The target is guanosine-3',5'-bis(diphosphate) 3'-pyrophosphohydrolase MESH1.

Target sequence: MDSDAALLLEAADFAAFKHRDQRRKDTNSTPYINHPIGVARILSHEGGVTDIKVLQAALLHDTVEDTDTTLEELEAKFGEAVAGIVREVTDDKSLPKQERKRLQVEHAPHCSPQAKLVKLADKLYNLRDLNRCTPVGQLSLV

Starting binder sequence: QSDRERAKELKRIVSTELKEFLDAIRDSLPDDERFRRIEAQAEDDLEDAKEIYRGLEEEEEEEDQ

Structure prediction before any mutation:
Amino acid sequence: MDSDAALLLEAADFAAFKHRDQRRKDTNSTPYINHPIGVARILSHEGGVTDIKVLQAALLHDTVEDTDTTLEELEAKFGEAVAGIVREVTDDKSLPKQERKRLQVEHAPHCSPQAKLVKLADKLYNLRDLNRCTPVGQLSLV
Amino acid sequence: QSDRERAKELKRIVSTELKEFLDAIRDSLPDDERFRRIEAQAEDDLEDAKEIYRGLEEEEEEEDQ
Repeated sequence: MDSDAALLLEAADFAAFKHRDQRRKDTNSTPYINHPIGVARILSHEGGVTDIKVLQAALLHDTVEDTDTTLEELEAKFGEAVAGIVREVTDDKSLPKQERKRLQVEHAPHCSPQAKLVKLADKLYNLRDLNRCTPVGQLSLV
Repeated sequence: QSDRERAKELKRIVSTELKEFLDAIRDSLPDDERFRRIEAQAEDDLEDAKEIYRGLEEEEEEEDQ
């Protein structure tokens, strides 16, 4: 059985590779990987979350949405529980932005407790990140 | 549109999304310390964002004078 540290590093390494060419849209062009790490850190440091599957899902939560990663690939590598949480937090980008926002609110009470934690930490990170660094050039980030 | 105006609007949008999500899940959250901690942090950050947003609105009114 792998240690929790090894499991976290496996997810972080995977996410860092998948996001390797991506940057946050801010004045510092922050490497994208800082976002999923920050989300996981909110859960562990501020939420007291110790469930390794939740922390791995937080590290991986944008890989399907923002990279060529598939849910099948995540399931094969990290298992059904982790891939399931990522699926719950992945938007359908084929829909218009306003419809995606409406569906997020409509579906929020019905997603798993694990997905609620990840989504809440994600939104909290995004608010704090705007206070840290001015975004460049667009209102379409969300 | 200046960078400051874009930042104000994005803060409003992001804080609105956090508040709407938090309100949507509040009645379905487990009675769980992890959720209470994150919820409390979210409420604090939303309150801070309101004060910043309110102050920016007042600044805009003064500039129009």

All structures and effects described here come from computation, and none has been measured experimentally.

## Design 1

What do Gln1→Tyr, at the binder's N-terminus, and Phe21→Leu, in its first helix, do to the starting design?

Prediction: The modelled interface deteriorates. Position 1 makes no lasting contact with either side chain. Phe21 lies against the target's Ala108, Lys119, Leu120 and Lys123, whereas leucine keeps only Lys119 and Leu120. A broad ring probably covers this surface better. The starting design remains the parent, the best design so far and the basis for the next.

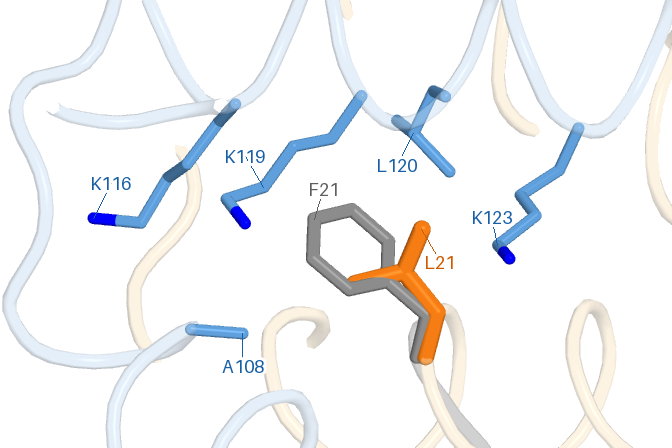
Phe21→Leu beside the target's Ala108, Lys119, Leu120 and Lys123, with the old side chain gray, the new one orange and target residues blue. Here and below, any dashes link polar atoms that lie close in one sampled model; the description keeps to bonds found in a majority of the models.

## Design 2

How does the binder respond to Arg34→His and Phe35→Ala in its second helix?

Prediction: Predicted binding is about the same, so the parent stays. His34 keeps arginine's contacts with the target's Gly47, Gly48 and Val49 and adds hydrogen bonds to the backbone of both glycines. Ala35 gives up phenylalanine's hold on the target's Pro113, Lys116 and Leu117, only grazing the last. A gain and a loss may be cancelling.

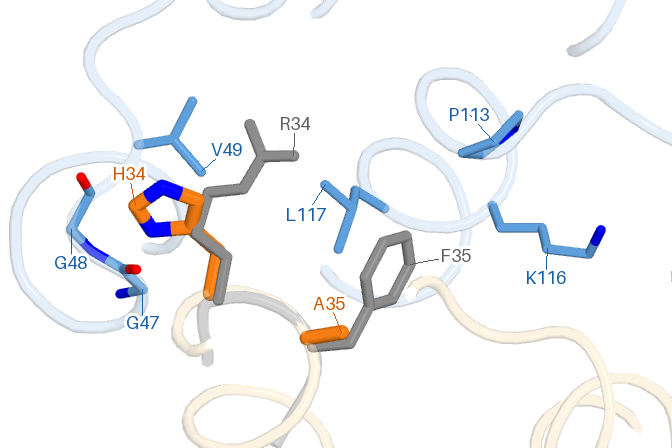
Arg34→His and Phe35→Ala with the target's Gly47, Gly48, Val49, Pro113, Lys116 and Leu117.

## Design 3

What follows from Phe21→Met in the first helix and Asp45→Met in the second?

Prediction: The pair is predicted to impair binding and is dropped. Met21 loses the ring's contact with the target's Leu120. Met45 reaches Leu127 and Asn131 on the target but forfeits aspartate's salt bridge to Arg128. Either could be responsible, though this is the second setback involving removal of the ring at 21.

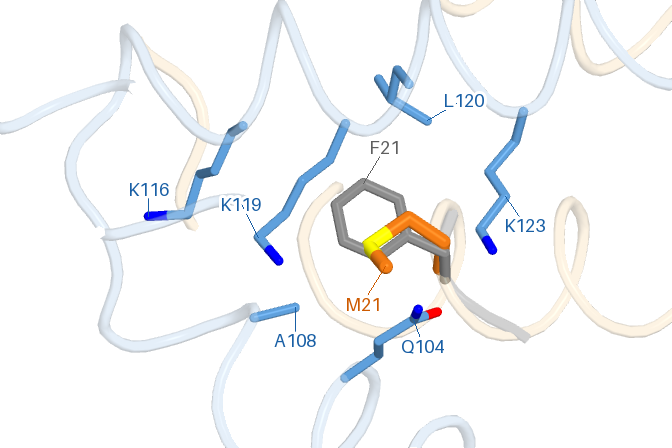
Phe21→Met among the target's Ala108, Lys119, Leu120 and Lys123.

## Design 4

What is the effect of Asp3→Tyr and Glu9→Arg, early in the first helix?

Prediction: Predicted binding is far weaker, and the parent is kept. The variant cannot be placed reliably on the target. Asp3 only brushes the target's Thr134 and Glu9 has no stable partner, so the contacts do not explain the result. Losing two negative charges and adding a positive one might disturb the helix or the approach to a basic surface.

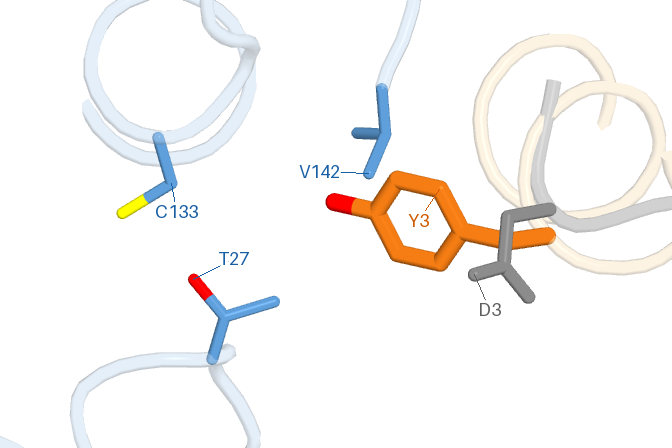
Asp3→Tyr with the target's Thr27, Cys133 and Val142.

## Design 5

How do Glu17→Lys and Ala24→Glu, both in the first helix, affect the complex?

Prediction: They are expected to reduce affinity greatly and are discarded. No dependable binding arrangement emerges. In the parent, Glu17 forms a salt bridge with the target's Lys101, which a lysine would probably repel. Ala24 sits at the edge of the target's Val105, Ala108 and Pro109, a nonpolar patch that may suit glutamate poorly. The two effects cannot be separated.

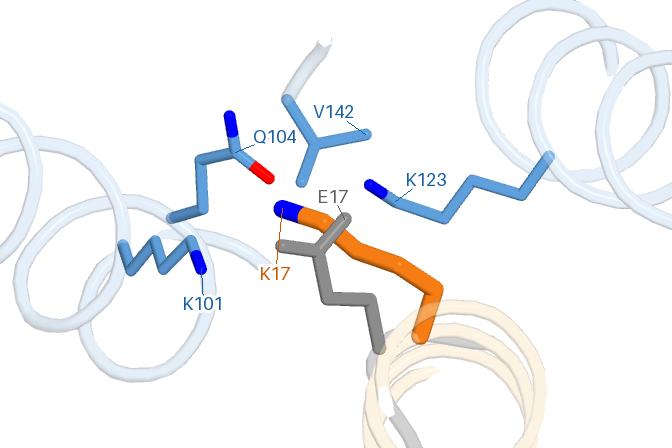
Glu17→Lys, laid onto the parent's pose, near the target's Lys101, Gln104, Lys123 and Val142.

## Design 6

What does Leu10→Tyr do in the first helix?

Prediction: The design is level with the parent by the score and is not adopted. Leucine rests on the target's Leu130 and Pro135, while tyrosine retains Leu130 alone. The larger ring finds no new partner, and the Pro135 contact seems to matter little.

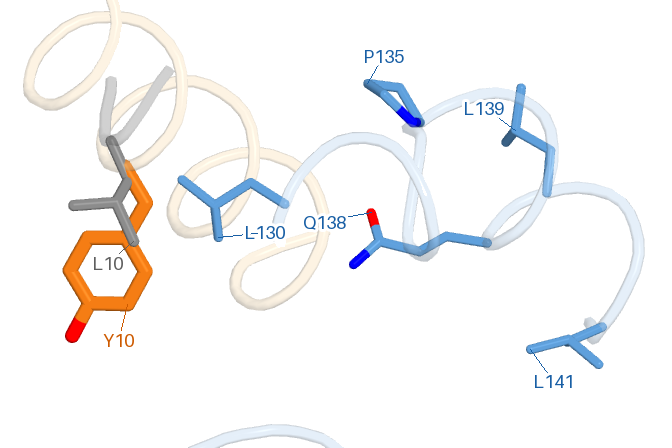
Leu10→Tyr near the target's Leu130, Pro135 and Leu139.

## Design 7

What happens with Gln1→Leu at the N-terminus and Leu18→Met in the first helix?

Prediction: This design is inferior by the score, leaving the parent in place. Position 1 again has no lasting partner. Met18 extends leucine's contact with the target's Lys123 to Leu124 and Leu127, but the binder's Val14, Ile25 and Arg37 each lose a contact. The longer side chain may gain locally while unsettling the wider fit.

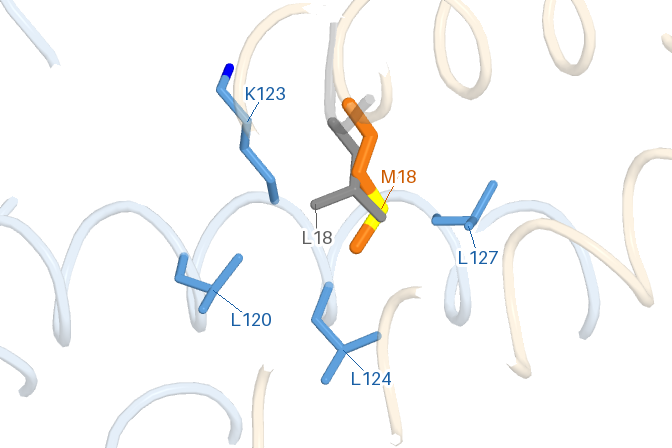
Leu18→Met beside the target's Leu120, Lys123, Leu124 and Leu127.

## Design 8

How does the second helix fare with Ile38→Tyr and Gln41→Tyr?

Prediction: Predicted binding is weaker, and neither replacement is kept. The model leaves the variant's placement uncertain. In the parent, Ile38 nestles against the target's Ile42, Gly47 and Leu120, and Gln41 meets its Leu124. Two bulky rings on neighbouring turns may crowd a surface that is already closely fitted.

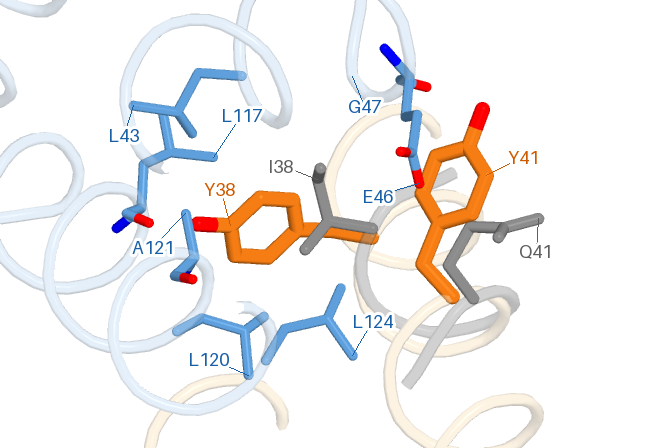
Ile38→Tyr and Gln41→Tyr, laid onto the parent's pose, near the target's Glu46, Gly47, Leu120 and Leu124.

## Design 9

What comes of Ile25→Pro, late in the first helix, with Leu29→Tyr in the following loop?

Prediction: The modelled interface deteriorates, so the parent stands. Ile25 had contacted the target's Ala108 and Lys116, and Leu29 had skimmed Lys116. The binder now sits differently, with neither new residue holding on to the target. Proline lacks the backbone NH needed for helical hydrogen bonding and may distort the helix, although the tyrosine could also contribute.

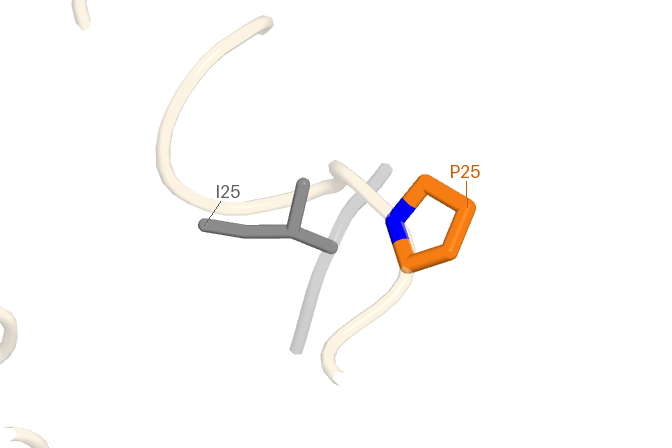
Ile25→Pro, with the old binder laid onto the new pose and no target residue near enough to draw.

## Design 10

What does Phe35→Leu change in the second helix?

Prediction: Expected affinity is essentially unchanged, and the parent is retained. Leucine keeps the target's Lys116 and Leu117 but no longer reaches Pro113. A medium-sized nonpolar side chain appears to do most of the ring's work here.

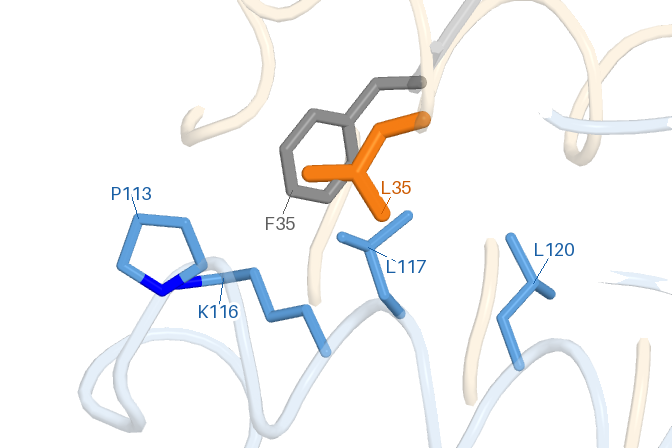
Phe35→Leu with the target's Pro113, Lys116, Leu117 and Leu120.

## Design 11

What is the consequence of Ala42→Pro, within the second helix?

Prediction: It is predicted to impair binding severely and is set aside. No trustworthy complex is obtained. Ala42 makes only slight contact with the target's Leu124, so the likelier cause is structural: proline can kink the helix that presents the binder's Ile38, Gln41 and Asp45.

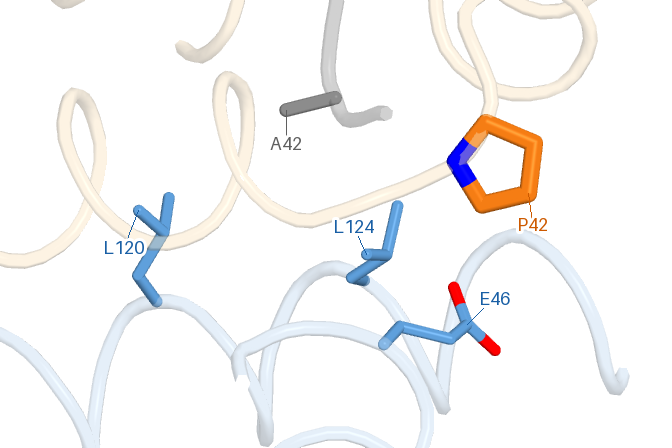
Ala42→Pro, laid onto the parent's pose, near the target's Glu46, Leu120 and Leu124.

## Design 12

What do Leu10→Arg and Phe21→Tyr do together in the first helix?

Prediction: The modelled interface improves, and this design becomes the parent. Arg10 loses the target's Pro135 and only grazes Leu130. Tyr21 preserves the ring's contacts with the target's Ala108, Lys119, Leu120 and Lys123. Its hydroxyl may suit the polar ends of those lysines, but no new hydrogen bond appears there, and the contacts do not establish which replacement helps.

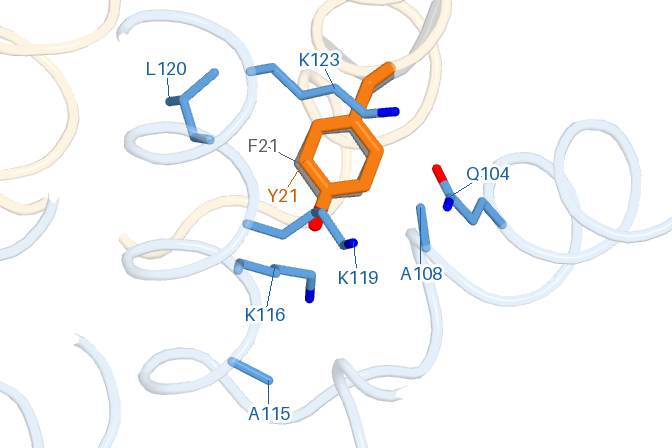
Phe21→Tyr among the target's Ala108, Lys116, Lys119, Leu120 and Lys123.

## Design 13

How do Arg10→Leu and Ile25→Val, both in the first helix, compare with this parent?

Prediction: Predicted binding hardly shifts, so neither is carried forward. Leu10 restores fuller contact with the target's Leu130, and the shorter Val25 still meets its Ala108 and Lys116. Undoing Arg10 at no evident cost points toward Tyr21 as the source of the previous gain, though the accompanying valine prevents a clean test.

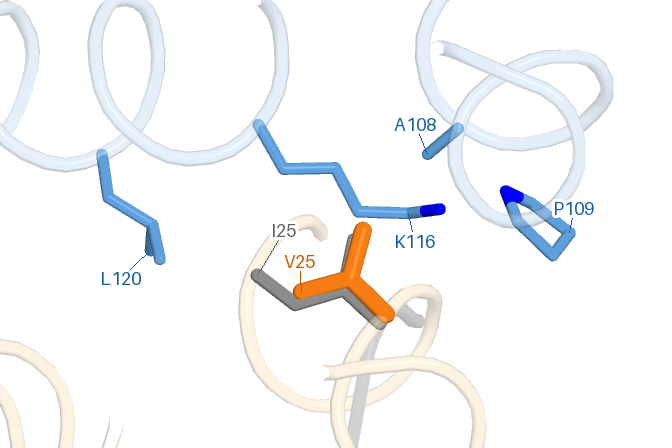
Ile25→Val beside the target's Ala108, Pro109, Lys116 and Leu120.

## Design 14

What does Arg10→Tyr do on its own in the first helix?

Prediction: The score rates it about equal to the parent, which keeps Arg10. Where arginine just reaches the target's Leu130, tyrosine lies against Leu130, Pro135 and Leu139 and hydrogen-bonds to the backbone of Gly137. These additions bring no net benefit, perhaps because this end of the target is flexible.

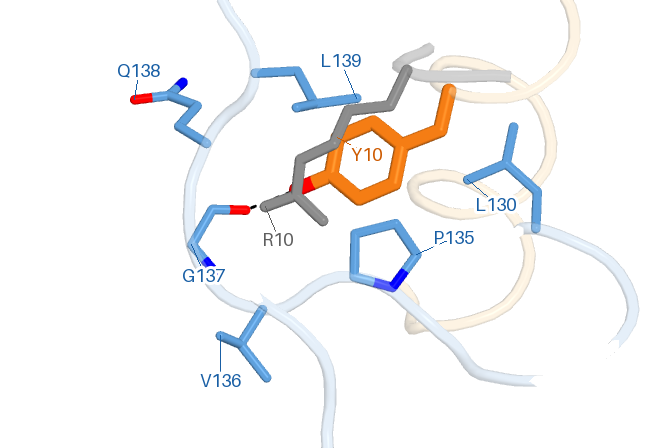
Arg10→Tyr with the target's Leu130, Pro135, Gly137 and Leu139.

## Design 15

What is the effect of Arg34→His alone, in the second helix?

Prediction: The replacement is expected to enhance affinity and passes into the parent. Histidine keeps the target's Gly48 and Val49, adds Leu117 and hydrogen-bonds to the Gly47 backbone. A compact polar ring seems well suited to the backbone that glycines leave exposed. In Design 2, Phe35→Ala may have masked this benefit, although that parent was different.

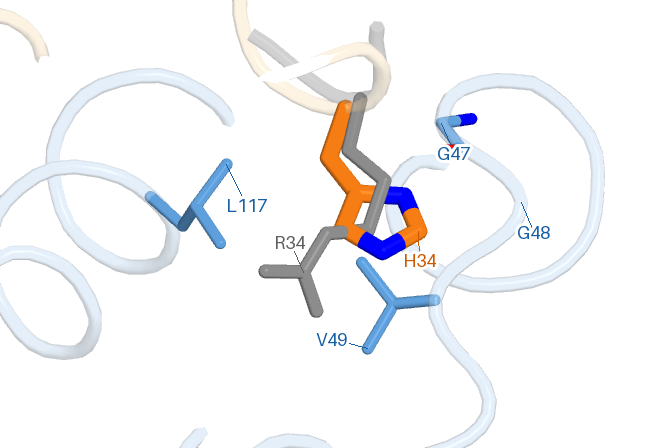
Arg34→His against the target's Gly47, Gly48, Val49 and Leu117.

## Design 16

What results from Ser15→Ala in the first helix and Asp45→Ala in the second?

Prediction: The design is superior by the score, and both replacements are carried forward. Ala15 turns serine's glancing contact with the target's Leu127 into a firmer one. Ala45 also settles on Leu127, giving up the target's Leu124 and the Arg128 salt bridge, which thus appears dispensable. Small, helix-favoring methyl groups plausibly suit this leucine better than polar groups, but their separate shares are unknown.

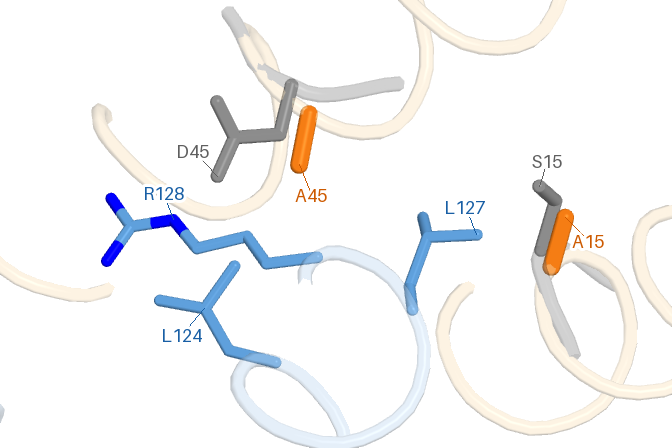
Asp45→Ala and Ser15→Ala around the target's Leu124, Leu127 and Arg128.

## Design 17

How does Lys11→Leu in the first helix affect the interface?

Prediction: Predicted binding is stronger, making this the new parent. Both side chains contact the target's Leu130, but leucine offers a nonpolar partner without a charge to accommodate. The second helix also gains: its Ala45 backbone hydrogen-bonds to the target's Asn131, Ile52 meets Thr134, and Glu59 hydrogen-bonds to the Gly137 backbone. The replacement may let this end of the binder settle closer.

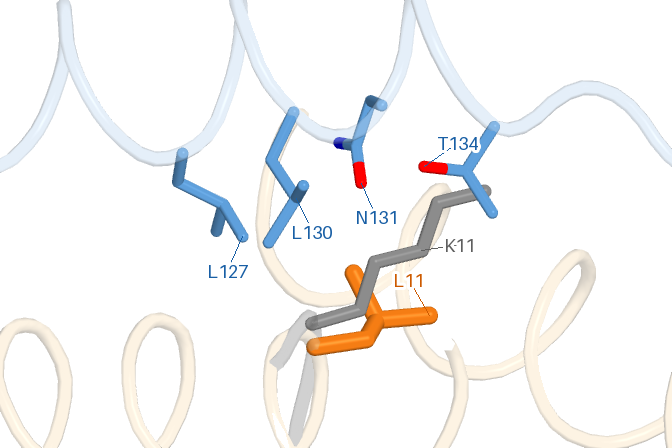
Lys11→Leu near the target's Leu127, Leu130, Asn131 and Thr134.

## Design 18

What does Gly55→Arg do, late in the second helix?

Prediction: The modelled interface is neither better nor worse, and Gly55 stays. Arginine makes fuller contact with the target's Val136, which glycine scarcely reaches. Its charge finds no partner on the target, and added contact at this rim seems to count for little.

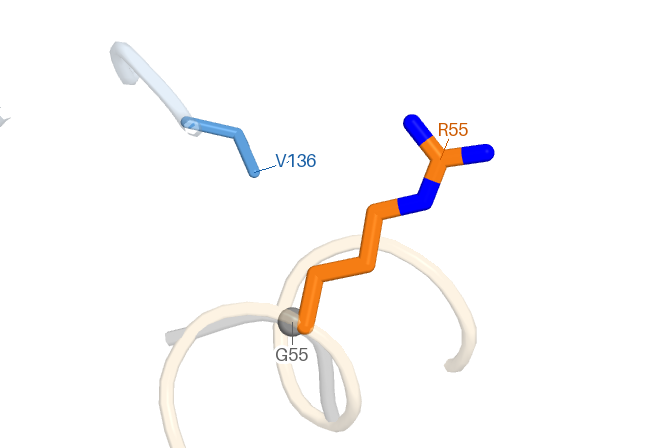
Gly55→Arg next to the target's Val136.

## Design 19

What happens with Glu17→Asp in the first helix?

Prediction: Expected affinity holds steady, and the parent keeps Glu17. The shorter aspartate maintains the salt bridge to the target's Lys101 and adds one to Lys123, while the binder's Glu20 also pairs with Lys101. Together with Design 5, this suggests that negative charge matters more here than side-chain length.

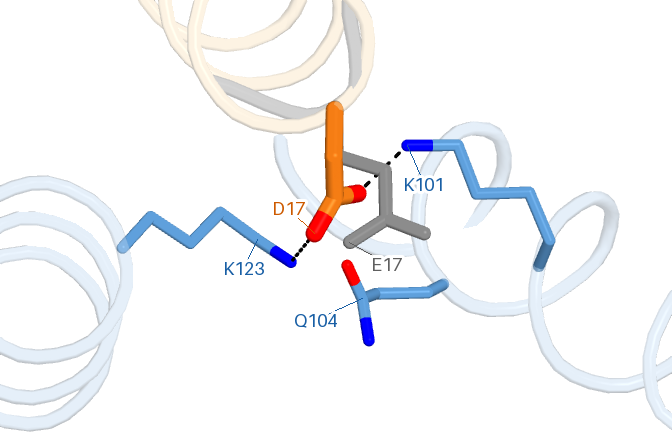
Glu17→Asp with the target's Lys101, Gln104 and Lys123.

## What the predictions favor

The best overall is Design 17, which carries Leu10→Arg, Lys11→Leu, Ser15→Ala, Phe21→Tyr, Arg34→His and Asp45→Ala. Its predicted binding is far stronger than that of the starting design, and its interface is modelled with confidence.

Final binder sequence: QSDRERAKERLRIVATELKEYLDAIRDSLPDDEHFRRIEAQAEDALEDAKEIYRGLEEEEEEEDQ

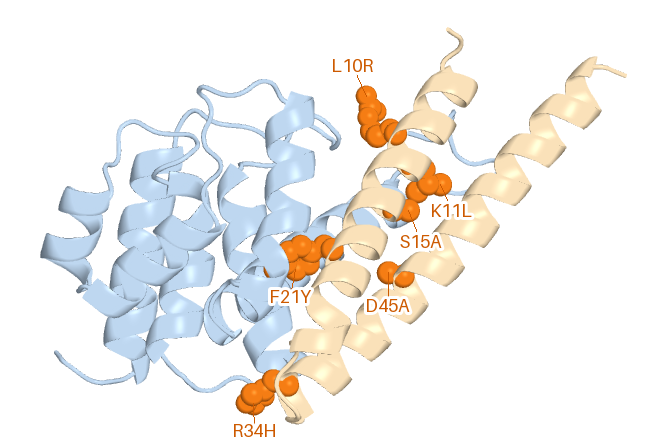
The whole final complex, with the target pale blue, the binder pale orange and side chains that differ from the start as orange spheres.

The predictions favor two unbroken helices presenting nonpolar side chains to the target's Leu120, Leu124, Leu127 and Leu130. On the binder, Leu11, Val14, Leu18, Leu22 and Ile38 supply much of this surface, and small residues at 15 and 45 fit around the target's Leu127. Position 21 appears to want an aromatic ring, with tyrosine in the best design, lying across the target's Ala108, Lys119, Leu120 and Lys123. Positions 25 and 35 suit nonpolar side chains near the target's Lys116, with some freedom in size.

The favored polar partners are an acidic residue at binder position 17, facing the target's Lys101, and histidine at 34, bonded to its Gly47 backbone. Binder positions 10 and 55 are tolerant, although Arg10 pairs with the target's Asp26 in the final model.

The predictions argue against proline within the helices. With less certainty, since these replacements came in pairs, they also disfavor removing the ring at 21, reversing the charge at 17, placing bulky rings at both 38 and 41, and stripping the acidic residues from 3 and 9.